# A nanobody against a copper-binding protein from Pelistega europaea

The starting design is a nanobody (VHH) that sits across a strand of its target, a copper-binding protein from Pelistega europaea, or possibly one domain of that protein. All structures here are computer predictions, and outcomes are judged from the modelled interface rather than measured. Residues are numbered sequentially along each chain, not by an antibody scheme.

Target: MKTALLVATASLSAVVYAQQQTTIKGEVRRIDLDKGKIAIKQDAVSDFKLPAMTLMYEVNKGLLNGVKAGDKVKFTATQQNNRYIINEIKVDN

Starting design: QVQLVESGGGLVQPGRSLRLSCAASGYTDSDLNKAWYRQAPGKQRELVASILDDGDADYADSVKGRFTISRDNGKNTVYLQMNSLKPEDTAVYYCNVVFLKYWGQGTQVTVSS

Predicted starting complex, target first:
């Protein structure tokens, strides 16, 4: 009984490794420019399964122009394994 | 290799206190968030408290005013002081660095009359 070679082609869905990216609101608590890090007290992020908390993000220094402690911000971030990385950040006025 | 060892759990009556400790080894961690999580039977693991390298801390609403997270960077240790314990605090408590995927055995806290 040889009926089944046609089934094998459906099993390889390409796992989309699109880094999960989401938009987050928060308040800047601390900037460590030398290390490229920023601590943000953020709203809960359901896409990352995170509660409201202060979280340390990695960020390129060039994205922080005009951003200072105390600012309310809207930003996008990616979770990649054990890293949280800011992609864009703006002061939210 | 990272090892996280939780201790300090136990069986206590409501209104009593416990202090949990977490010793970390094999890990250099002064710059990272540290946290306590808990998992009650039949529930998802939830964040209880987190603390930054400078001592800035956040808490779940259910524990604010009763629990205090602290850290001793010199001993690579994080603590959770749990006051005014309630039956709803019954869970296995885990410490973690926010980004690690590995979990220790945890320490059981049971609050029951």
């Amino acid at each position: 009984m040889k009926t089944a070679l046609l089934v094998a082609t459906a099993s390889l869905s390409a796992v989309v490794y699109a880094q999960q990216q989401t938009t987050i609101k928060g308040e800047v608590r601390r900037i460590d420019l030398d290390k490229g890090k920023i601590a943000i007290k953020q709203d809960a992020v359901s896409d990352f399964k995170l509660p409201a908390m202060t979280l340390m993000y990695e960020v390129n220094k060039g994205l922080l122009n005009g951003v200072k402690a105390g600012d309310k911000v809207k930003f996008t971030a990616t979770q990649q394994n054990n890293r949280y990385i800011i992609n864009e950040i703006k002061v939210d006025n | 290799q990272v090892q996280l060892v939780e201790s300090g759990g136990g069986l206590v009556q409501p209104g009593r206190s416990l202090r949990l400790s977490c010793a970390a080894s094999g890990y250099t961690d002064s710059d990272l968030n540290k946290a306590w999580y808990r998992q009650a039977p039949g529930k998802q693991r939830e964040l209880v408290a987190s603390i930054l390298d400078d001592g800035d801390a956040d808490y779940a609403d259910s524990v604010k005013g009763r629990f205090t997270i602290s850290r001793d960077n010199g001993k690579n240790t994080v603590y959770l002081q749990m006051n005014s314990l309630k039956p709803e605090d019954t869970a296995v408590y885990y410490c973690n660095v926010v980004f690690l995927k590995y979990w220790g055995q945890g320490t059981q806290v049971t609050v029951s009359s």

The binder's N33 in CDR1 and D58 in CDR2 hydrogen-bond to the backbone of target T54, while L52 lies against that threonine. Binder aspartates face basic target residues: D31 pairs with K35, D53 and D54 with R30, D56 with R29, and D58 with K41. Framework L47 rests on target P51 and M53, and F99 in CDR3 covers target L55, N82 and Y84. Each design below mutates the running best, initially this starting design.

## Design 1: F99L

Leucine replaces the CDR3 phenylalanine that lies against target L55, N82 and Y84. The design ranks level with the running best and is not kept. L99 still reaches N82 and Y84 but loses L55, while binder D58 gains a salt bridge to target R29. The aromatic ring appears dispensable.

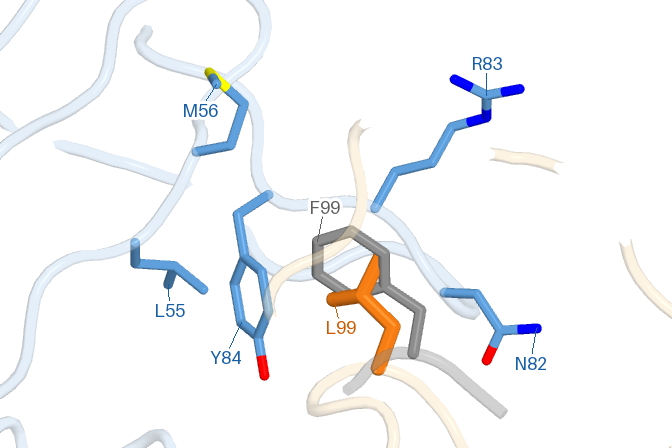
F99L near target L55, N82 and Y84, with the old side chain gray, the new one orange and target residues blue. Dashes in these pictures mark polar contacts in a single prediction; only those that persist from model to model count as bonds in the text.

## Design 2: S50E

Binder S50, in CDR2, only grazes target M53 and T54. With glutamate there, the design ranks lower and is dropped. No reliable binding arrangement is predicted, so there are no new contacts to read. A longer, charged side chain may be hard to accommodate beside these uncharged residues.

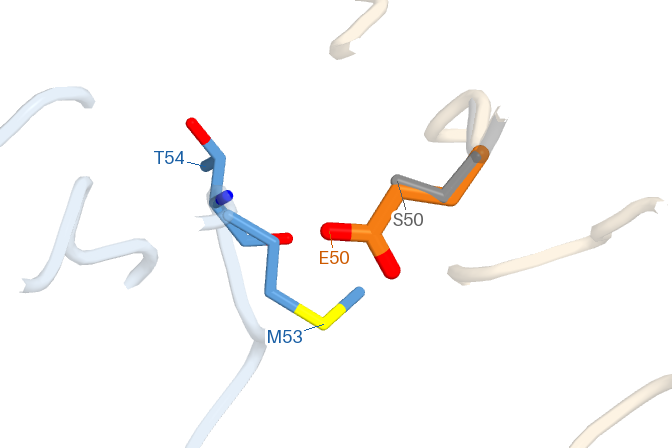
S50E beside target M53 and T54, with the variant overlaid on the earlier design's pose.

## Design 3: D58S

Binder D58 forms a salt bridge with target K41, touches M53 and T54, and hydrogen-bonds to both the backbone and side chain of T54. Shortening it to serine leaves the ranking about unchanged, and the aspartate stays. S58 retains the M53 contact and the backbone bond, and binder D56 picks up a hydrogen bond to T54. That compensation may explain why the salt bridge is not missed.

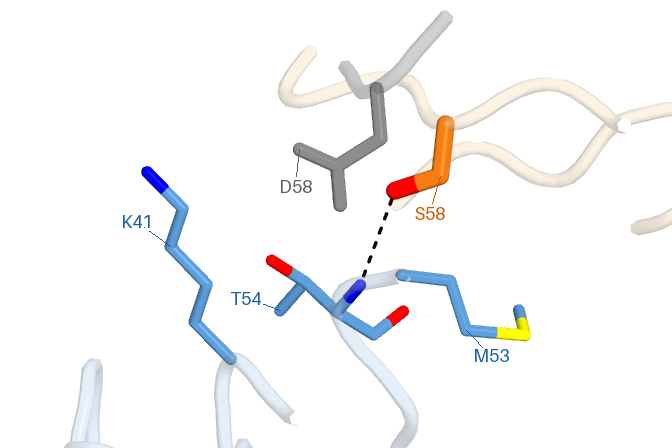
D58S with target K41, M53 and T54.

## Design 4: L52F

In CDR2, L52 rests against target T54. Phenylalanine in its place ranks lower and is set aside. The prediction cannot place this binder with confidence. One possibility is that a rigid ring needs more room than the strand leaves.

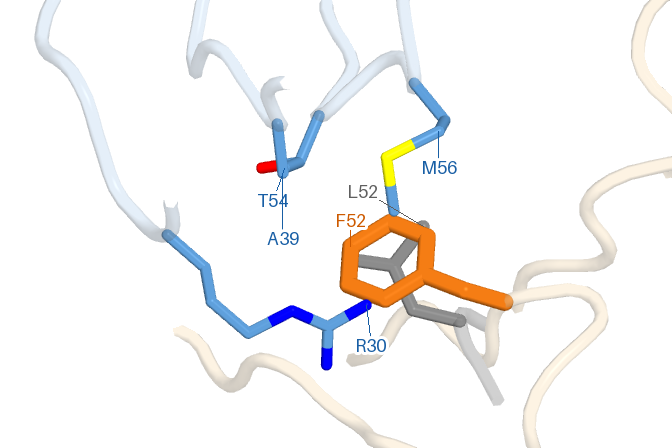
L52F among target R30, A39, T54 and M56.

## Design 5: L52G

Glycine removes the same binder side chain that touches target T54. This design ranks lower too, again without a dependable pose, and leucine remains. Glycine offers no nonpolar side chain and makes the backbone more flexible, either of which could unsettle CDR2.

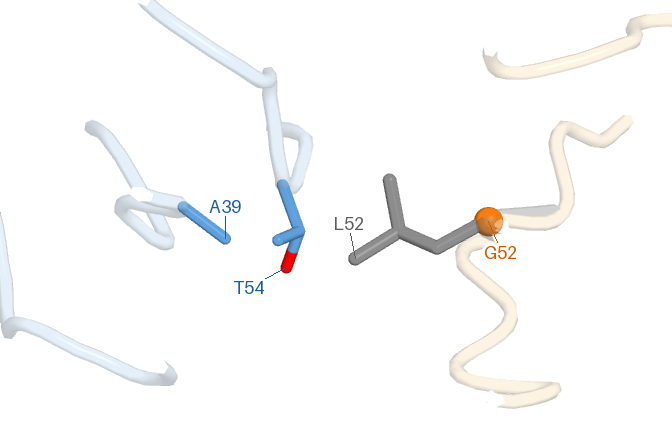
L52G near target A39 and T54, with the variant superimposed on the earlier design's pose.

## Design 6: D58Q

Glutamine replaces the binder aspartate that engages target K41, M53 and T54. The result ranks below the running best and is discarded. Its placement on the target is uncertain. Since neutral serine is tolerated, lost charge alone is an unlikely cause; glutamine may be too long to preserve the bond to the T54 backbone.

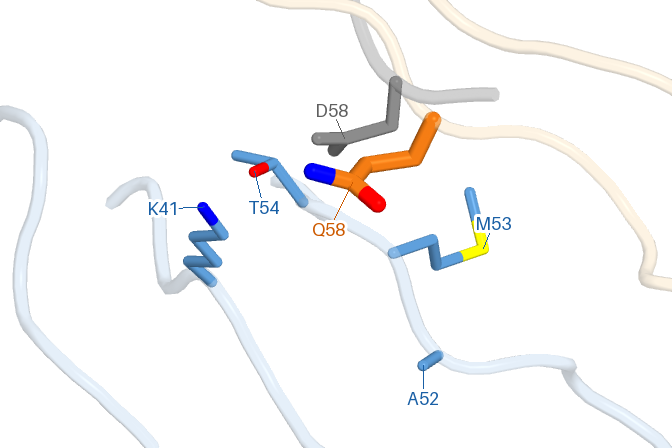
D58Q alongside target K41, A52, M53 and T54.

## Design 7: F99P

Proline takes the place of binder F99, which contacts target L55, N82 and Y84. The design ranks higher and becomes the running best. P99 keeps L55 and Y84, leaves N82 and reaches L50 in a target loop. Its compact ring may fit this nonpolar patch well or restrain CDR3. Binder D58 also gains a salt bridge to target R29, but that appears with F99L too, without benefit.

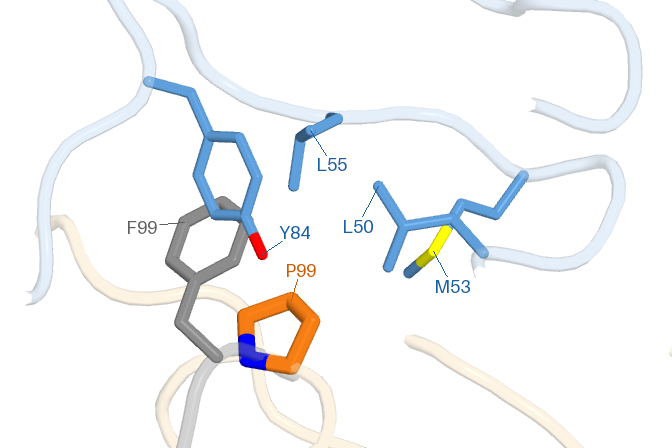
F99P with target L50, M53, L55 and Y84, the old binder overlaid on the new pose.

## Design 8: L52V

On the P99 background, valine shortens the binder leucine that touches target T54. The ranking holds about steady, so the mutation is not carried forward. V52 contacts target T54, L55 and M56. Binder L32 now meets target N82 and binder D58 rests against target K41, but binder N33 loses its bond to the T54 backbone. Gains and losses may cancel, and an aliphatic side chain of moderate size seems sufficient.

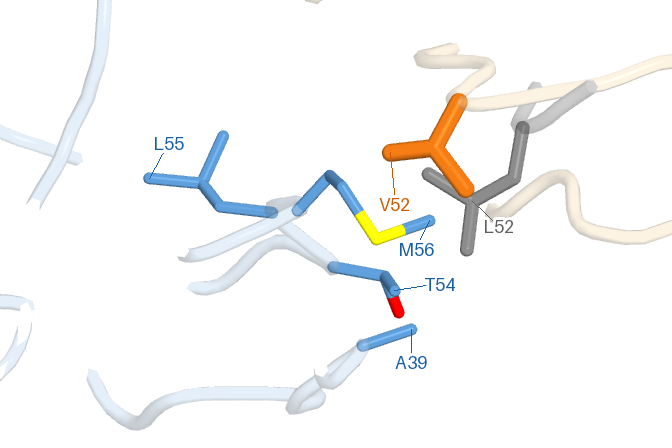
L52V next to target A39, T54, L55 and M56.

## Design 9: N33M

In the running best, N33 of CDR1 hydrogen-bonds to the backbone of target T54 and M56 and touches L55. Methionine ranks lower and is not adopted. M33 lies against T54 and L55, and binder L47 gains contact with target M53, but the backbone bonds disappear. An asparagine amide can both donate and accept hydrogen bonds along a strand, a role that methionine probably cannot fill.

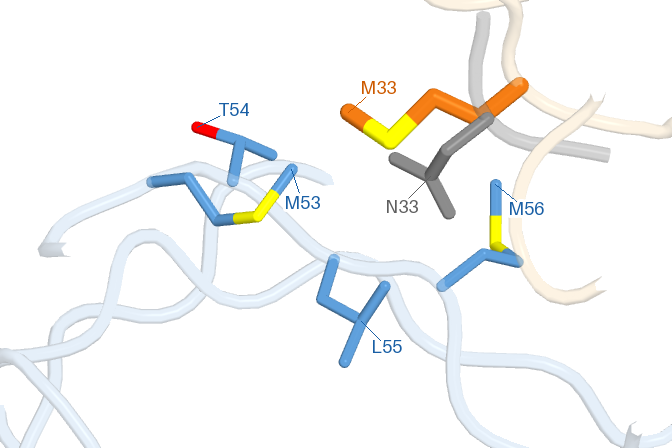
N33M along target M53, T54, L55 and M56.

## Design 10: P99Q

Binder P99, resting on target L50, L55 and Y84, becomes glutamine. This design ranks much higher and takes over as the running best. Q99 stays against Y84 and hydrogen-bonds to the backbone of target M56, while its L50 and L55 contacts go, as does that between binder L52 and target T54. The likely advantage is a polar link to the strand, which phenylalanine, leucine and proline do not make.

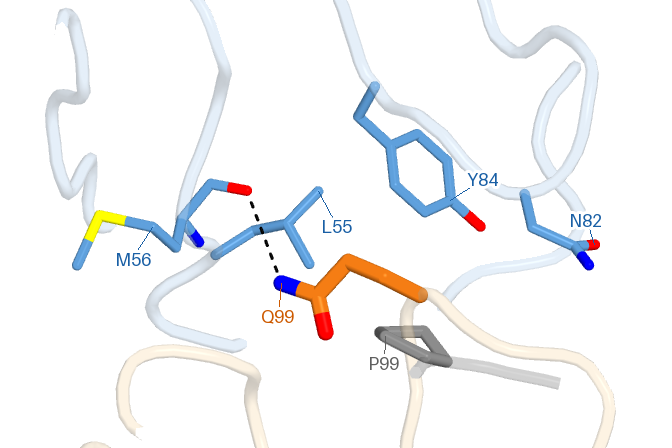
P99Q with target L55, M56, N82 and Y84, the old binder superimposed on the new pose.

## Design 11: L52F

With Q99 in place, binder L52 lies against target M56. Changing it to phenylalanine ranks far lower, and leucine is retained. As before, no trustworthy pose emerges. Seeing this on different backgrounds supports the idea that the site has little room for a ring.

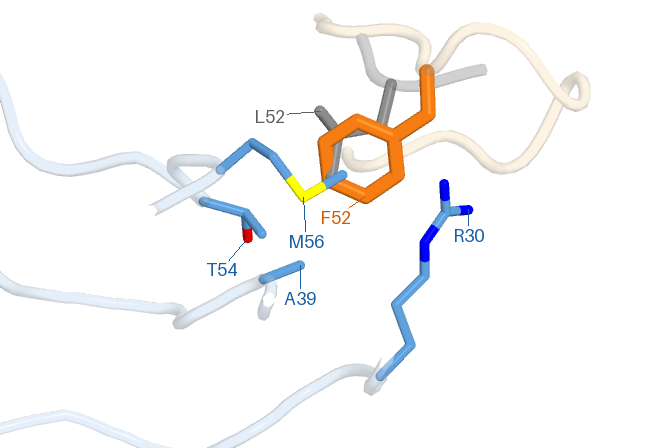
L52F surrounded by target R30, A39, T54 and M56.

## Design 12: D56L

D56 in CDR2 forms a salt bridge with target R29. A lower rank follows when it becomes leucine, and the aspartate stays. L56 still touches R29 but cannot complement its positive charge, the probable cost of this mutation. Binder L52 also moves from target M56 to T54.

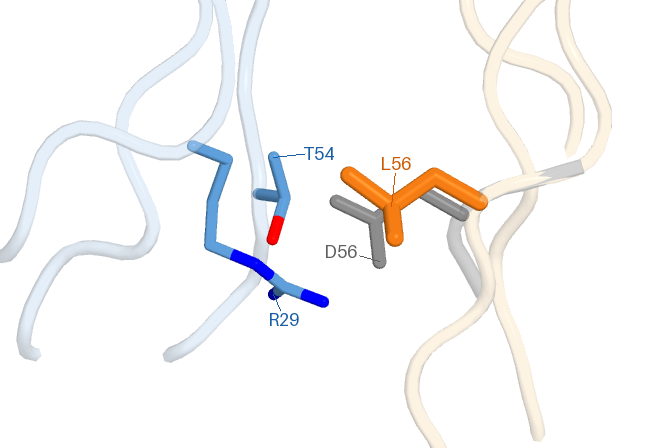
D56L beside target R29 and T54.

## Design 13: N33F

Phenylalanine replaces binder N33, which here touches target M53 and L55 and bonds to the backbone of T54 and M56. The design ranks much lower and is dropped. F33 meets L55 and M56 without hydrogen bonding, and the binder shifts on the target. Binder D31 loses its salt bridge to target K37, and binder L52 and D54 lose close contact with target M56 and R30, respectively. New contacts from binder L32, Q44 and L47 apparently do not compensate.

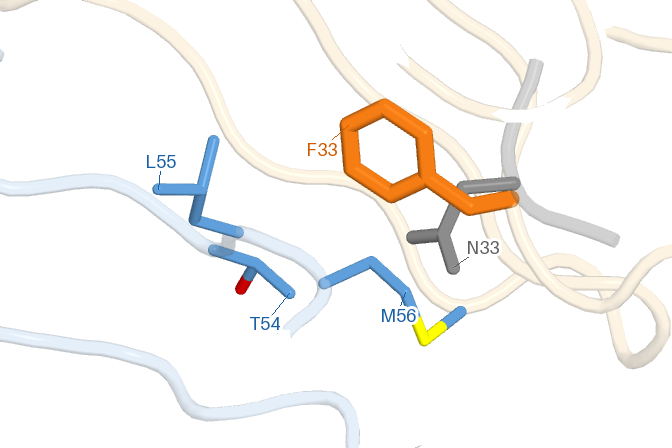
N33F with target T54, L55 and M56, the old binder overlaid on the new pose.

## Design 14: L100R

In CDR3, L100 touches N82 in a target loop. Arginine here ranks higher, making this design the running best. R100 forms a salt bridge with target E58 and a hydrogen bond to the backbone of N82. Its long side chain and positive tip seem well suited to polar partners that leucine cannot use.

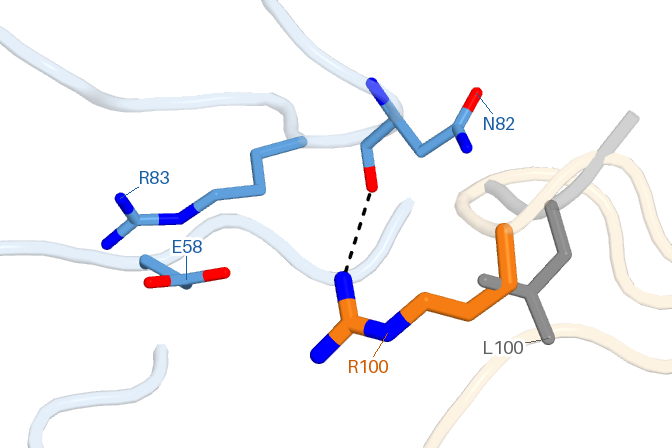
L100R near target E58, N82 and R83.

## Design 15: N33F

On the background with Q99 and R100, phenylalanine replaces binder N33, which touches target L55 and bonds to the T54 and M56 backbone. It ranks far below the running best and is not kept. F33 lies against M53 and L55 with no backbone bonds. Binder L52 trades target M56 for T54, and binder R100 loses its bond to target N82. Lost hydrogen bonding, compounded by bulk, would explain why phenylalanine costs more than methionine.

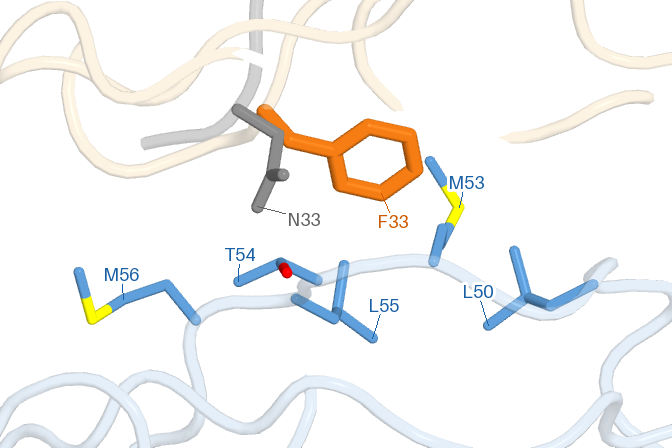
N33F among target L50, M53, T54, L55 and M56.

## Design 16: D56P

Proline replaces binder D56, the salt-bridge partner of target R29. The design ranks much lower, leaving the running best unchanged. P56 touches target R29 and T54 without pairing charges, and a new salt bridge from binder D29 to target K37 does not rescue it. Like leucine, proline removes the acid; its constrained backbone may also strain CDR2.

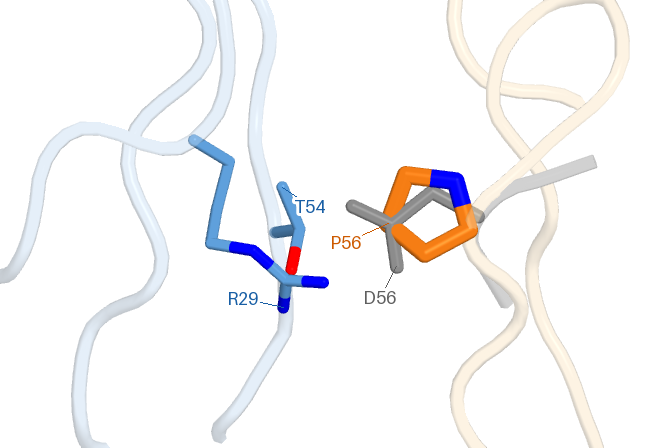
D56P next to target R29 and T54.

## The overall best design

The best design is design 14, which carries F99Q+L100R, with position 99 reached by way of proline. It ranks far higher than the start, and its interface is predicted with confidence.

Final design: QVQLVESGGGLVQPGRSLRLSCAASGYTDSDLNKAWYRQAPGKQRELVASILDDGDADYADSVKGRFTISRDNGKNTVYLQMNSLKPEDTAVYYCNVVQRKYWGQGTQVTVSS

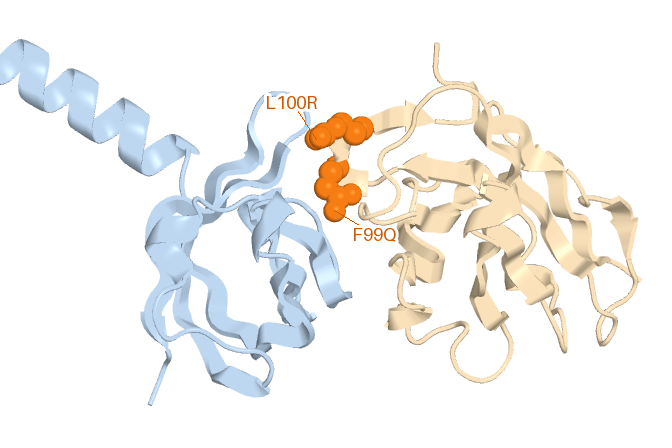
The final complex, with the target pale blue, the binder pale orange and side chains that differ from the start as orange spheres.

## What the target asks of a binder

The predictions favor a binder that hydrogen-bonds to the target backbone from T54 to M56. Asparagine at binder position 33 and glutamine at 99 do this, and the nonpolar alternatives at either position fare worse. Position 58 suits a short polar side chain, aspartate or serine, that also reaches the T54 backbone.

Around this strand, the predictions favor complementary charge: aspartate at binder position 56 for target R29, and arginine at 100 for target E58 and the N82 backbone. Binder D53 and D54 pair with target R30, D31 with target K35 and K37 despite the nearby acidic target D32, and K101 bonds to target Y84. None of these supporting residues is tested by mutation.

Binder position 52 does best with a moderate aliphatic side chain, leucine or valine. The predictions disfavor phenylalanine or glycine there, glutamate at 50, glutamine at 58, and any of the tested nonpolar replacements for N33 or D56.